Designing a minibinder for an EthD domain-containing protein

The target is an EthD domain-containing protein from Clonostachys. Its binding site combines a helical surface with neighbouring loops and strands.

Target sequence: MFSQSNITVLYQSCPDGNGSFNIEYYVEKHMKLVEKAWKAVGIQAWQVIKFAGQPAGSPQPYCAAAIVTFDSRDGAERALQAEETKEVFGDVPNFTNLTPLLMTGDVSGRWVTSSSEQC

The 93-residue binder meets it with two helices and their connecting loop.

Starting sequence: QRERERRRREARRESEEALRFARRQARGIKKIIMKRLRKQRKKQGKGKGKGKKKKKIKFTKRQLKQLLRWLLWFLRQMYELRVRRRRRRRRRQ

Modelled complex:
């Protein structure tokens, strides 16, 4: 149905309070670097999620995530091997000391409203 | 057959090349990370007690080691998977 694939990155919370995540840098600087680095391999979209708090008494396992969409599975796989990707992973200390959890997956369903044409 | 043996040798060469590439990438990324962290230490030492309280990313030794080990493992896995997929497609063609 869809041929698109994602790279999903989760940043694991540090329960001892030693974790840091600079969301402003991530959105404003890091994701621009990602766009540039992965343009040649079919990046289509990205979104960054800052997770809200958990219900009382529940630990927060992740503090942030990024979902990066590619026009093909091959493009997502080539992104991880591209020479330009060194700059992407090399940038991590500028925004976090947390360990990323990285997963790839095919898009199995998607819906967007037509109002996305606002510009 | 001789063609099968030839293709097996080619596949082994491709796998070895993929692994060498992944290692070079990981070393390159590690170099960038370590250079960045050295810069941060130098700047911090010069400005001790001077600037405003800014949100700085500080790595413990354990956190840095975990990140670098994960990066190397991850790059190897993704590279090996891609090489295996390409070899399977070629064998079927």
């Amino acid at each position: 149905m869809f041929s698109q694939s994602n790279i999903t990155v989760l940043y694991q919370s540090c329960p001892d309070g030693n974790g840091s995540f600079n969301i402003e840098y991530y959105v404003e600087k890091h994701m621009k670097l990602v766009e540039k680095a992965w343009k040649a391999v079919g990046i289509q979209a990205w979104q960054v999620i800052k997770f809200a708090g958990q219900p009382a008494g529940s630990p927060q396992p992740y503090c942030a995530a990024a979902i990066v969409t590619f026009d093909s599975r091959d493009g997502a796989e080539r992104a991880l091997q591209a020479e330009e990707t060194k700059e992407v992973f090399g940038d991590v200390p500028n925004f976090t000391n947390l360990t990323p959890l990285l997963m790839t997956g095919d898009v199995s369903g998607r819906w967007v409203t037509s109002s996305s044409e606002q510009c | 057959q001789r063609e099968r043996e030839r293709r097996r040798r080619e596949a082994r060469r491709e796998s070895e090349e993929a692994l060498r590439f992944a290692r070079r990438q990981a070393r390159g990324i590690k170099k960038i990370i370590m250079k960045r962290l050295r810069k941060q230490r130098k700047k911090q030492g010069k400005g001790k007690g001077k600037g405003k309280k800014k949100k700085k990313i500080k790595f413990t030794k354990r956190q840095l080691k975990q990140l670098l080990r994960w990066l190397l493992w991850f790059l190897r896995q993704m590279y090996e998977l891609r090489v295996r997929r390409r070899r399977r497609r070629r064998r079927r063609q």

All structures here are computer models, and the binding effects are predictions drawn from them, not measurements. Each mutant is built from and compared with the reference, the best design so far. Mutations are always in the binder.

1. What does p.Gln25Asn do in the first helix? It ranks level with the reference, which stays. Glutamine rests against target Lys86, and the shorter asparagine keeps that contact and adds a hydrogen bond. Gains and losses elsewhere may cancel out.

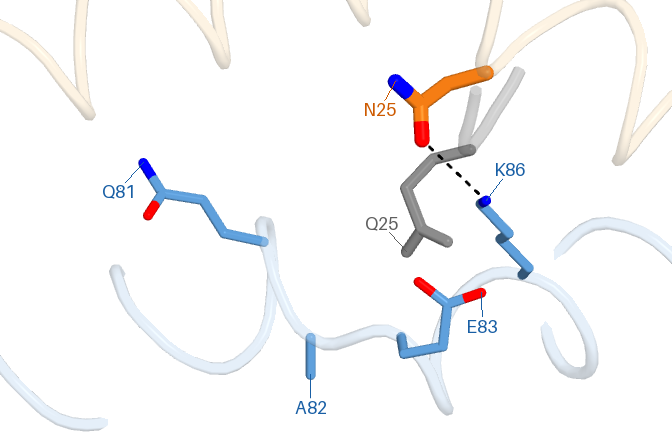
Close-up of p.Gln25Asn near target Glu83 and Lys86, with the old side chain gray, the new one orange and target residues blue. These views use one predicted model apiece and draw its polar contacts as dashes; some don't hold up in repeat predictions, and the text doesn't count them.

2. How do p.Gln25Arg and p.Ile57Phe fare together? The mutant scores below the reference and has no reliable placement. Arginine could repel target Lys86, or phenylalanine could crowd the spot where the loop's Ile57 meets target Ser20, Phe95, Thr96 and Asn97.

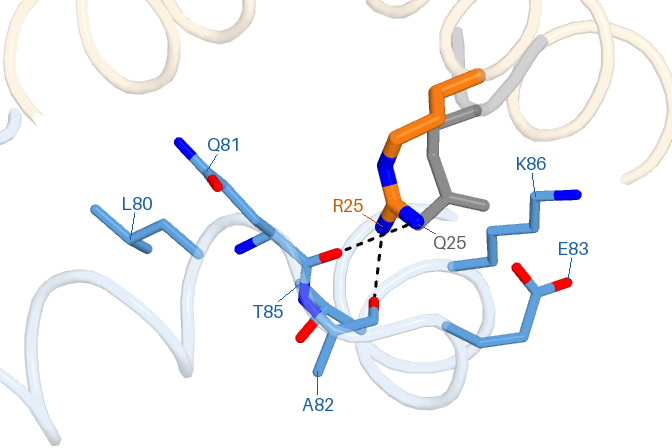
Position 25 with p.Gln25Arg, beside target Gln81, Glu83 and Lys86.

3. What follows from p.Ile29Arg, in the first helix? It is predicted to improve binding and becomes the reference. Isoleucine lies against target Lys86 and Phe89, whereas arginine only grazes Lys86 and Glu87, so local contacts do not explain the gain. The binder shifts, and its Gln25 now hydrogen-bonds to target Lys86.

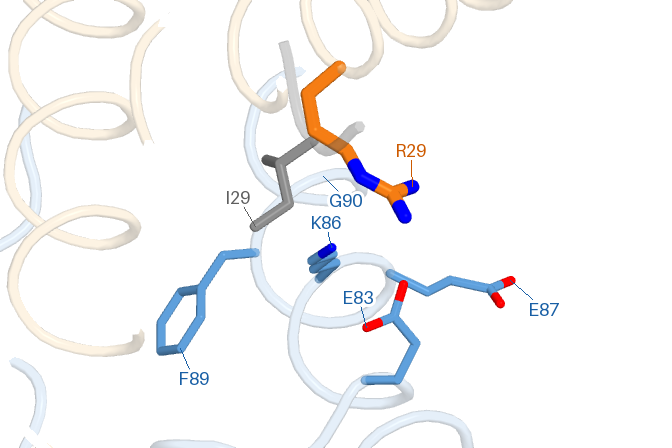
The p.Ile29Arg mutation beside target Lys86, Glu87 and Phe89.

4. How does the loop take p.Phe59Met? The mutant ranks far lower. The phenylalanine ring sits against target Pro93 and Asn97. Methionine is also hydrophobic, though more flexible, and with the mutant's pose uncertain, contacts cannot account for the drop.

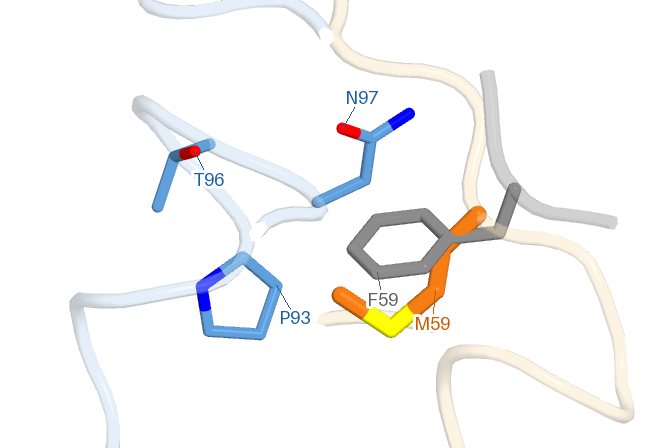
The p.Phe59Met mutation with target Pro93, Thr96 and Asn97.

5. Where does p.Arg29Val leave the design? It comes out behind in the prediction. Valine restores contact with target Lys86 and Phe89, but binder Gln25 loses its hydrogen bond. Like isoleucine, valine branches at the beta carbon, which may suit this helix less well than arginine's shape.

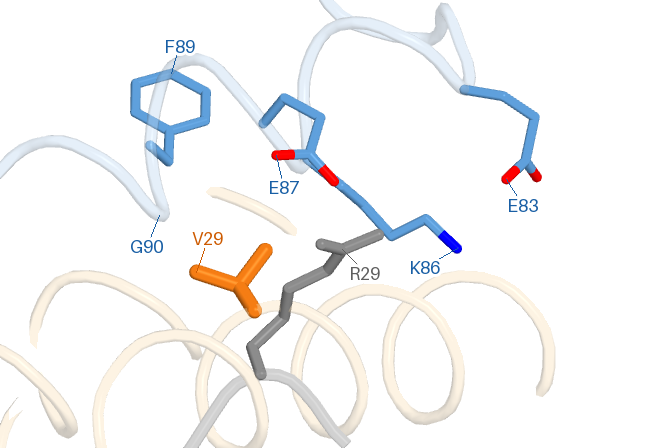
Target Lys86, Glu87 and Phe89 around p.Arg29Val.

6. What comes of combining p.Leu37Ala, p.Phe59Met and p.Arg82Val? The mutant scores far below the reference, with no dependable pose. Leu37 has no steady target contact. In the second helix, Arg82 bonds to the backbone of target Gln81 and pairs with Glu83, which valine's side chain cannot do. Still, p.Phe59Met alone causes a large drop in this reference.

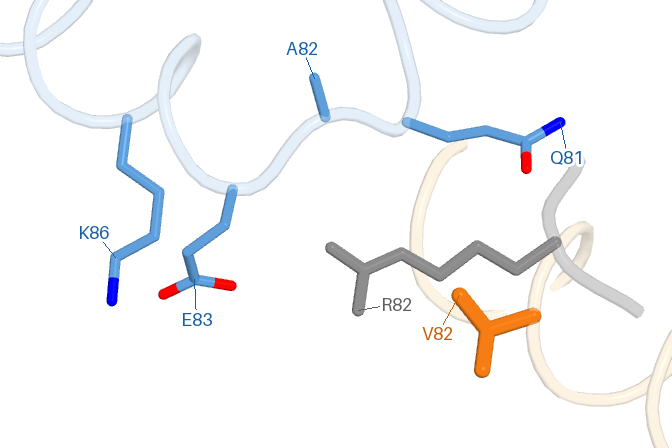
The p.Arg82Val mutation near target Gln81, Glu83 and Lys86.

7. What about p.Arg36Asn and p.Gln66Lys, one in each helix? The pair is predicted to impair binding. Both old residues only brush the target. Asn36 hydrogen-bonds to the backbone of target Gly90 and meets Pro93, while Lys66 leans on target Thr99. Losses elsewhere, including the bond from binder Gln25 to target Lys86, may outweigh these gains.

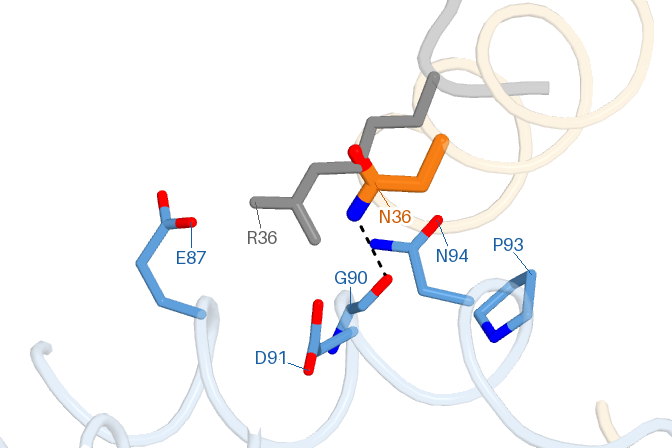
The p.Arg36Asn mutation beside target Gly90, Pro93 and Asn94.

8. How do p.Arg29Leu and p.Arg88Lys compare with the reference? The mutant ranks higher, and both mutations carry forward. Leucine fits against target Lys86 and Phe89, plausibly offering hydrophobic contact without beta branching. In the second helix, Lys88 gives up arginine's salt bridge to target Glu77. Neither mutation is tested alone.

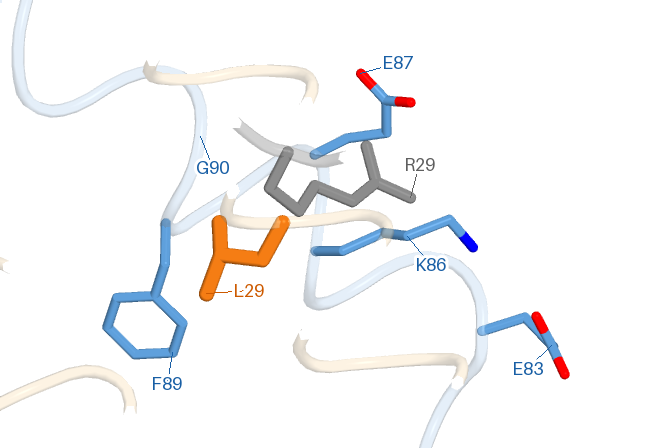
Position 29 with p.Arg29Leu, facing target Lys86 and Phe89.

9. What happens with p.Leu29Ile, p.Arg36Gln and p.Leu81Arg? Together they score below the reference. Ile29 keeps leucine's partners. Gln36 trades bonds with target Gly90 and Asp91 for one with Asn94. In the second helix, Arg81 hydrogen-bonds to target Thr104 but abandons leucine's seat against Glu77, Leu80 and Gln81. Any of the three could contribute.

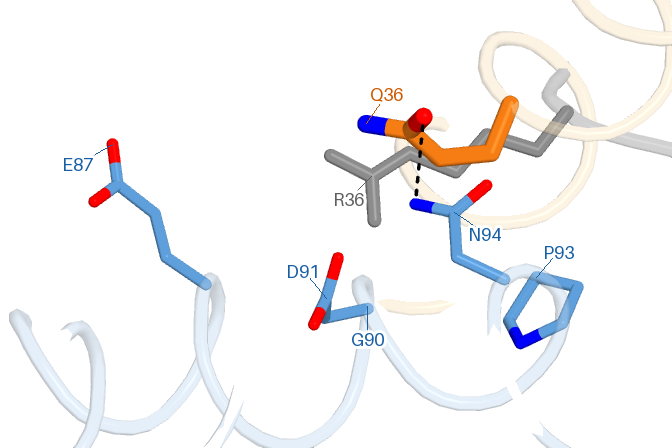
The p.Arg36Gln mutation among target Gly90, Asp91 and Asn94.

10. What is the effect of p.Gln63Lys in the second helix? The mutant comes out far behind in the prediction and cannot be placed with confidence. Glutamine hydrogen-bonds to target Asn97 and the backbone of Asn18. Its amide both donates and accepts hydrogen bonds, while lysine only donates, so this bridge probably needs the amide.

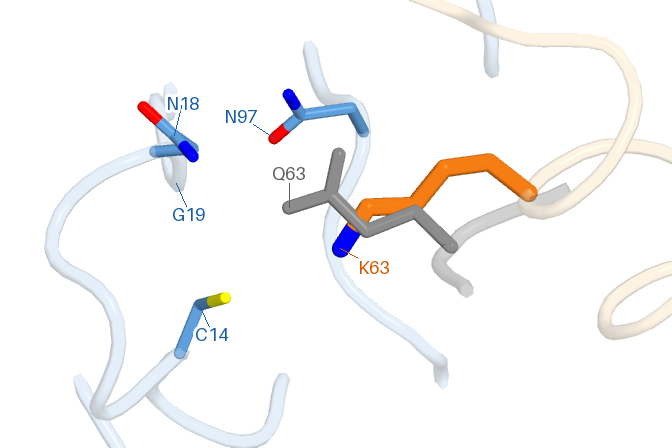
The p.Gln63Lys mutation near target Asn18 and Asn97.

11. How does the design respond to p.Ile32Trp, p.Gln40Ser and p.Met78Gln? It ranks far lower, and its pose is unreliable. Gln40 and Met78 touch the target only lightly, but Ile32 nestles against target Lys86, Glu87 and Gly90. Tryptophan may be too bulky there, though the mutations are not separated.

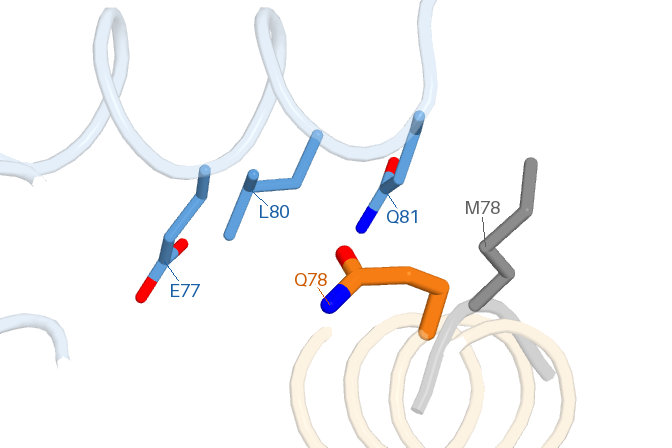
The p.Met78Gln mutation beside target Glu77, Leu80 and Gln81.

12. What do p.Lys58Pro and p.Met78Leu bring? The mutant scores above the reference and replaces it. Proline keeps the backbone hydrogen bond to target Asn97 and may stiffen the loop. In the second helix, leucine settles against target Leu80 and Gln81, which methionine only skims. Either could supply the gain.

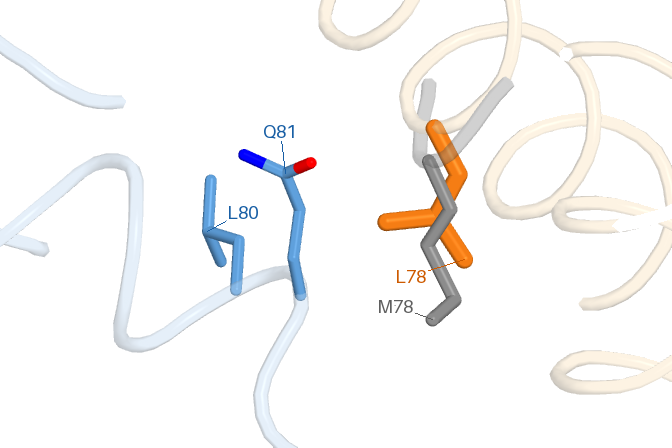
Target Leu80 and Gln81 next to p.Met78Leu.

13. What results from p.Phe59Glu, p.Gln63Glu and p.Leu81Lys? They are predicted to impair binding severely, and no trustworthy pose emerges. Charges replace Phe59 against target Pro93 and Leu81 against target Leu80, while Glu63 lacks the donor group of the glutamine linking target Asn18 and Asn97. These spots likely prefer neutral side chains.

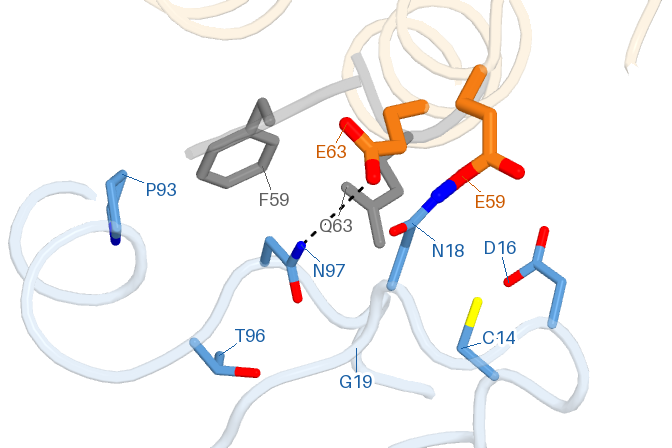
The p.Gln63Glu and p.Phe59Glu mutations near target Asn18, Pro93 and Asn97.

14. What does p.Phe59Met do in the present reference? It scores about the same and is not kept. Methionine holds on to target Asn97 but loses Pro93 and Thr96. The contrast with mutant 4 suggests that its effect depends on the rest of the binder, perhaps including the neighbouring Pro58.

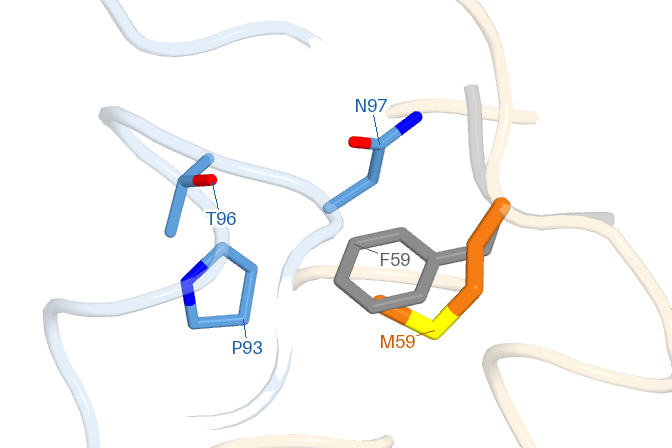
Position 59 with p.Phe59Met, alongside target Pro93, Thr96 and Asn97.

15. How do p.Leu67Ile and p.Arg82Ala fare in the second helix? The mutant scores far below the reference, with its placement in doubt. Leu67 only grazes target Thr99, as Arg82 does target Gln81, so these contacts do little to explain so large a loss.

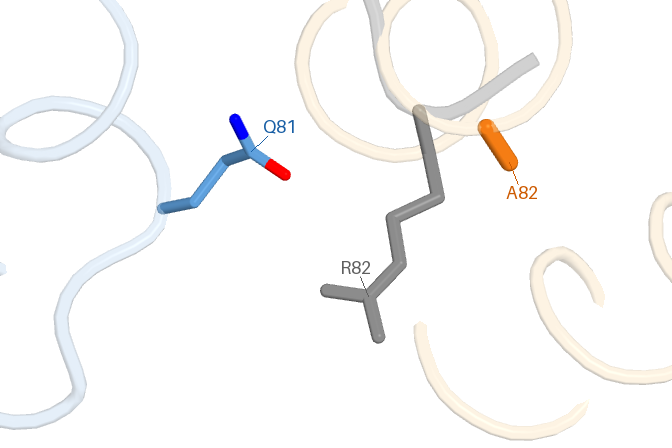
The p.Arg82Ala mutation by target Gln81, with the mutant laid onto the earlier design's pose.

16. What comes of p.Arg36Asn, p.Phe59Met and p.Gln66Lys together? The mutant comes out ahead in the prediction and becomes the reference. Asn36 gives up salt bridges to target Glu87 and Asp91, keeps the Gly90 backbone bond and meets Pro93 and Asn94. Met59 retains target Pro93 and Asn97, Lys66 lies more closely against target Thr99, and binder Gln40 gains a hydrogen bond to target Asn94. Given mutants 7 and 14, the benefit seems to depend on the combination or its background.

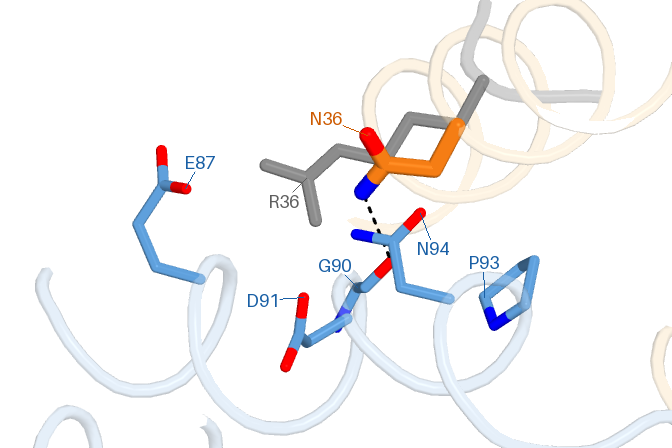
Target Gly90, Pro93 and Asn94 around p.Arg36Asn.

17. Where do p.Ile32Gly, p.Trp73Val and p.Arg85Asn leave the design? It ranks far lower, without a convincing pose. Glycine removes the side chain lying against target Lys86, Glu87 and Gly90, and may loosen the helix. Valine has less reach than the tryptophan touching target Leu102, and asparagine cannot make arginine's salt bridges to target Asp74 and Glu77. Their separate costs are unknown.

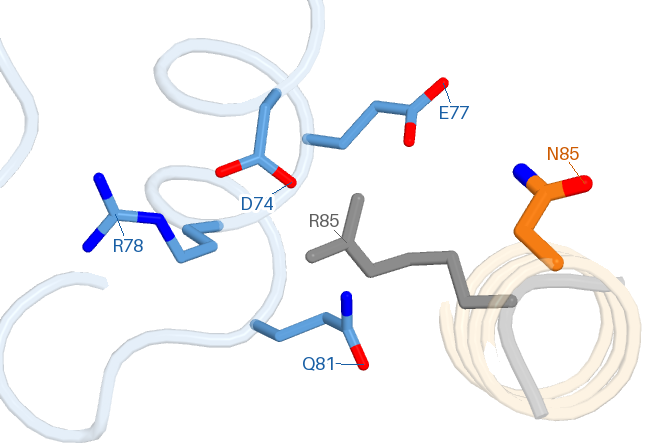
The p.Arg85Asn mutation near target Asp74 and Glu77, with the mutant laid onto the earlier design's pose.

The best design is mutant 16, which ranks far higher than the start and has a confidently modelled interface. It carries p.Ile29Leu, p.Arg36Asn, p.Lys58Pro, p.Phe59Met, p.Gln66Lys, p.Met78Leu and p.Arg88Lys.

Final sequence: QRERERRRREARRESEEALRFARRQARGLKKIIMKNLRKQRKKQGKGKGKGKKKKKIPMTKRQLKKLLRWLLWFLRQLYELRVRRRRKRRRRQ

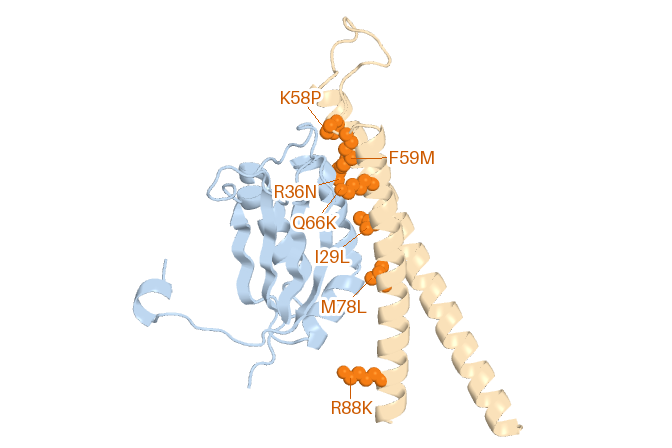
The whole final complex, with the target pale blue, the binder pale orange and side chains that differ from the start as orange spheres.

For this target, the predictions favor a first helix with medium-sized hydrophobic side chains, Leu29 and Ile32, against target Lys86 to Gly90, followed by amides, Asn36 and Gln40, bonding to target Gly90 and Asn94. In the loop, they favor a backbone bond from position 58 to target Asn97 and a hydrophobic residue at 59 beside target Pro93, with methionine acceptable only in some backgrounds.

The clearest single preference is for Gln63, bridging target Asn18 and Asn97. Further along the second helix, the favored design sets aromatic Trp70, Trp73 and Phe74 against target Phe89, Pro100 and Leu102, and Leu78 and Leu81 against target Leu80 and Gln81. Its Arg82 bonds to target Gln81, and its Arg85 pairs with target Asp74 and Glu77.

The predictions argue against a charge at binder position 63 and beta branching at 29. More tentatively, since these changes come only in groups, they disfavor charges at 59 and 81, very large or very small residues at 32, and shortening Trp73, Arg82 or Arg85.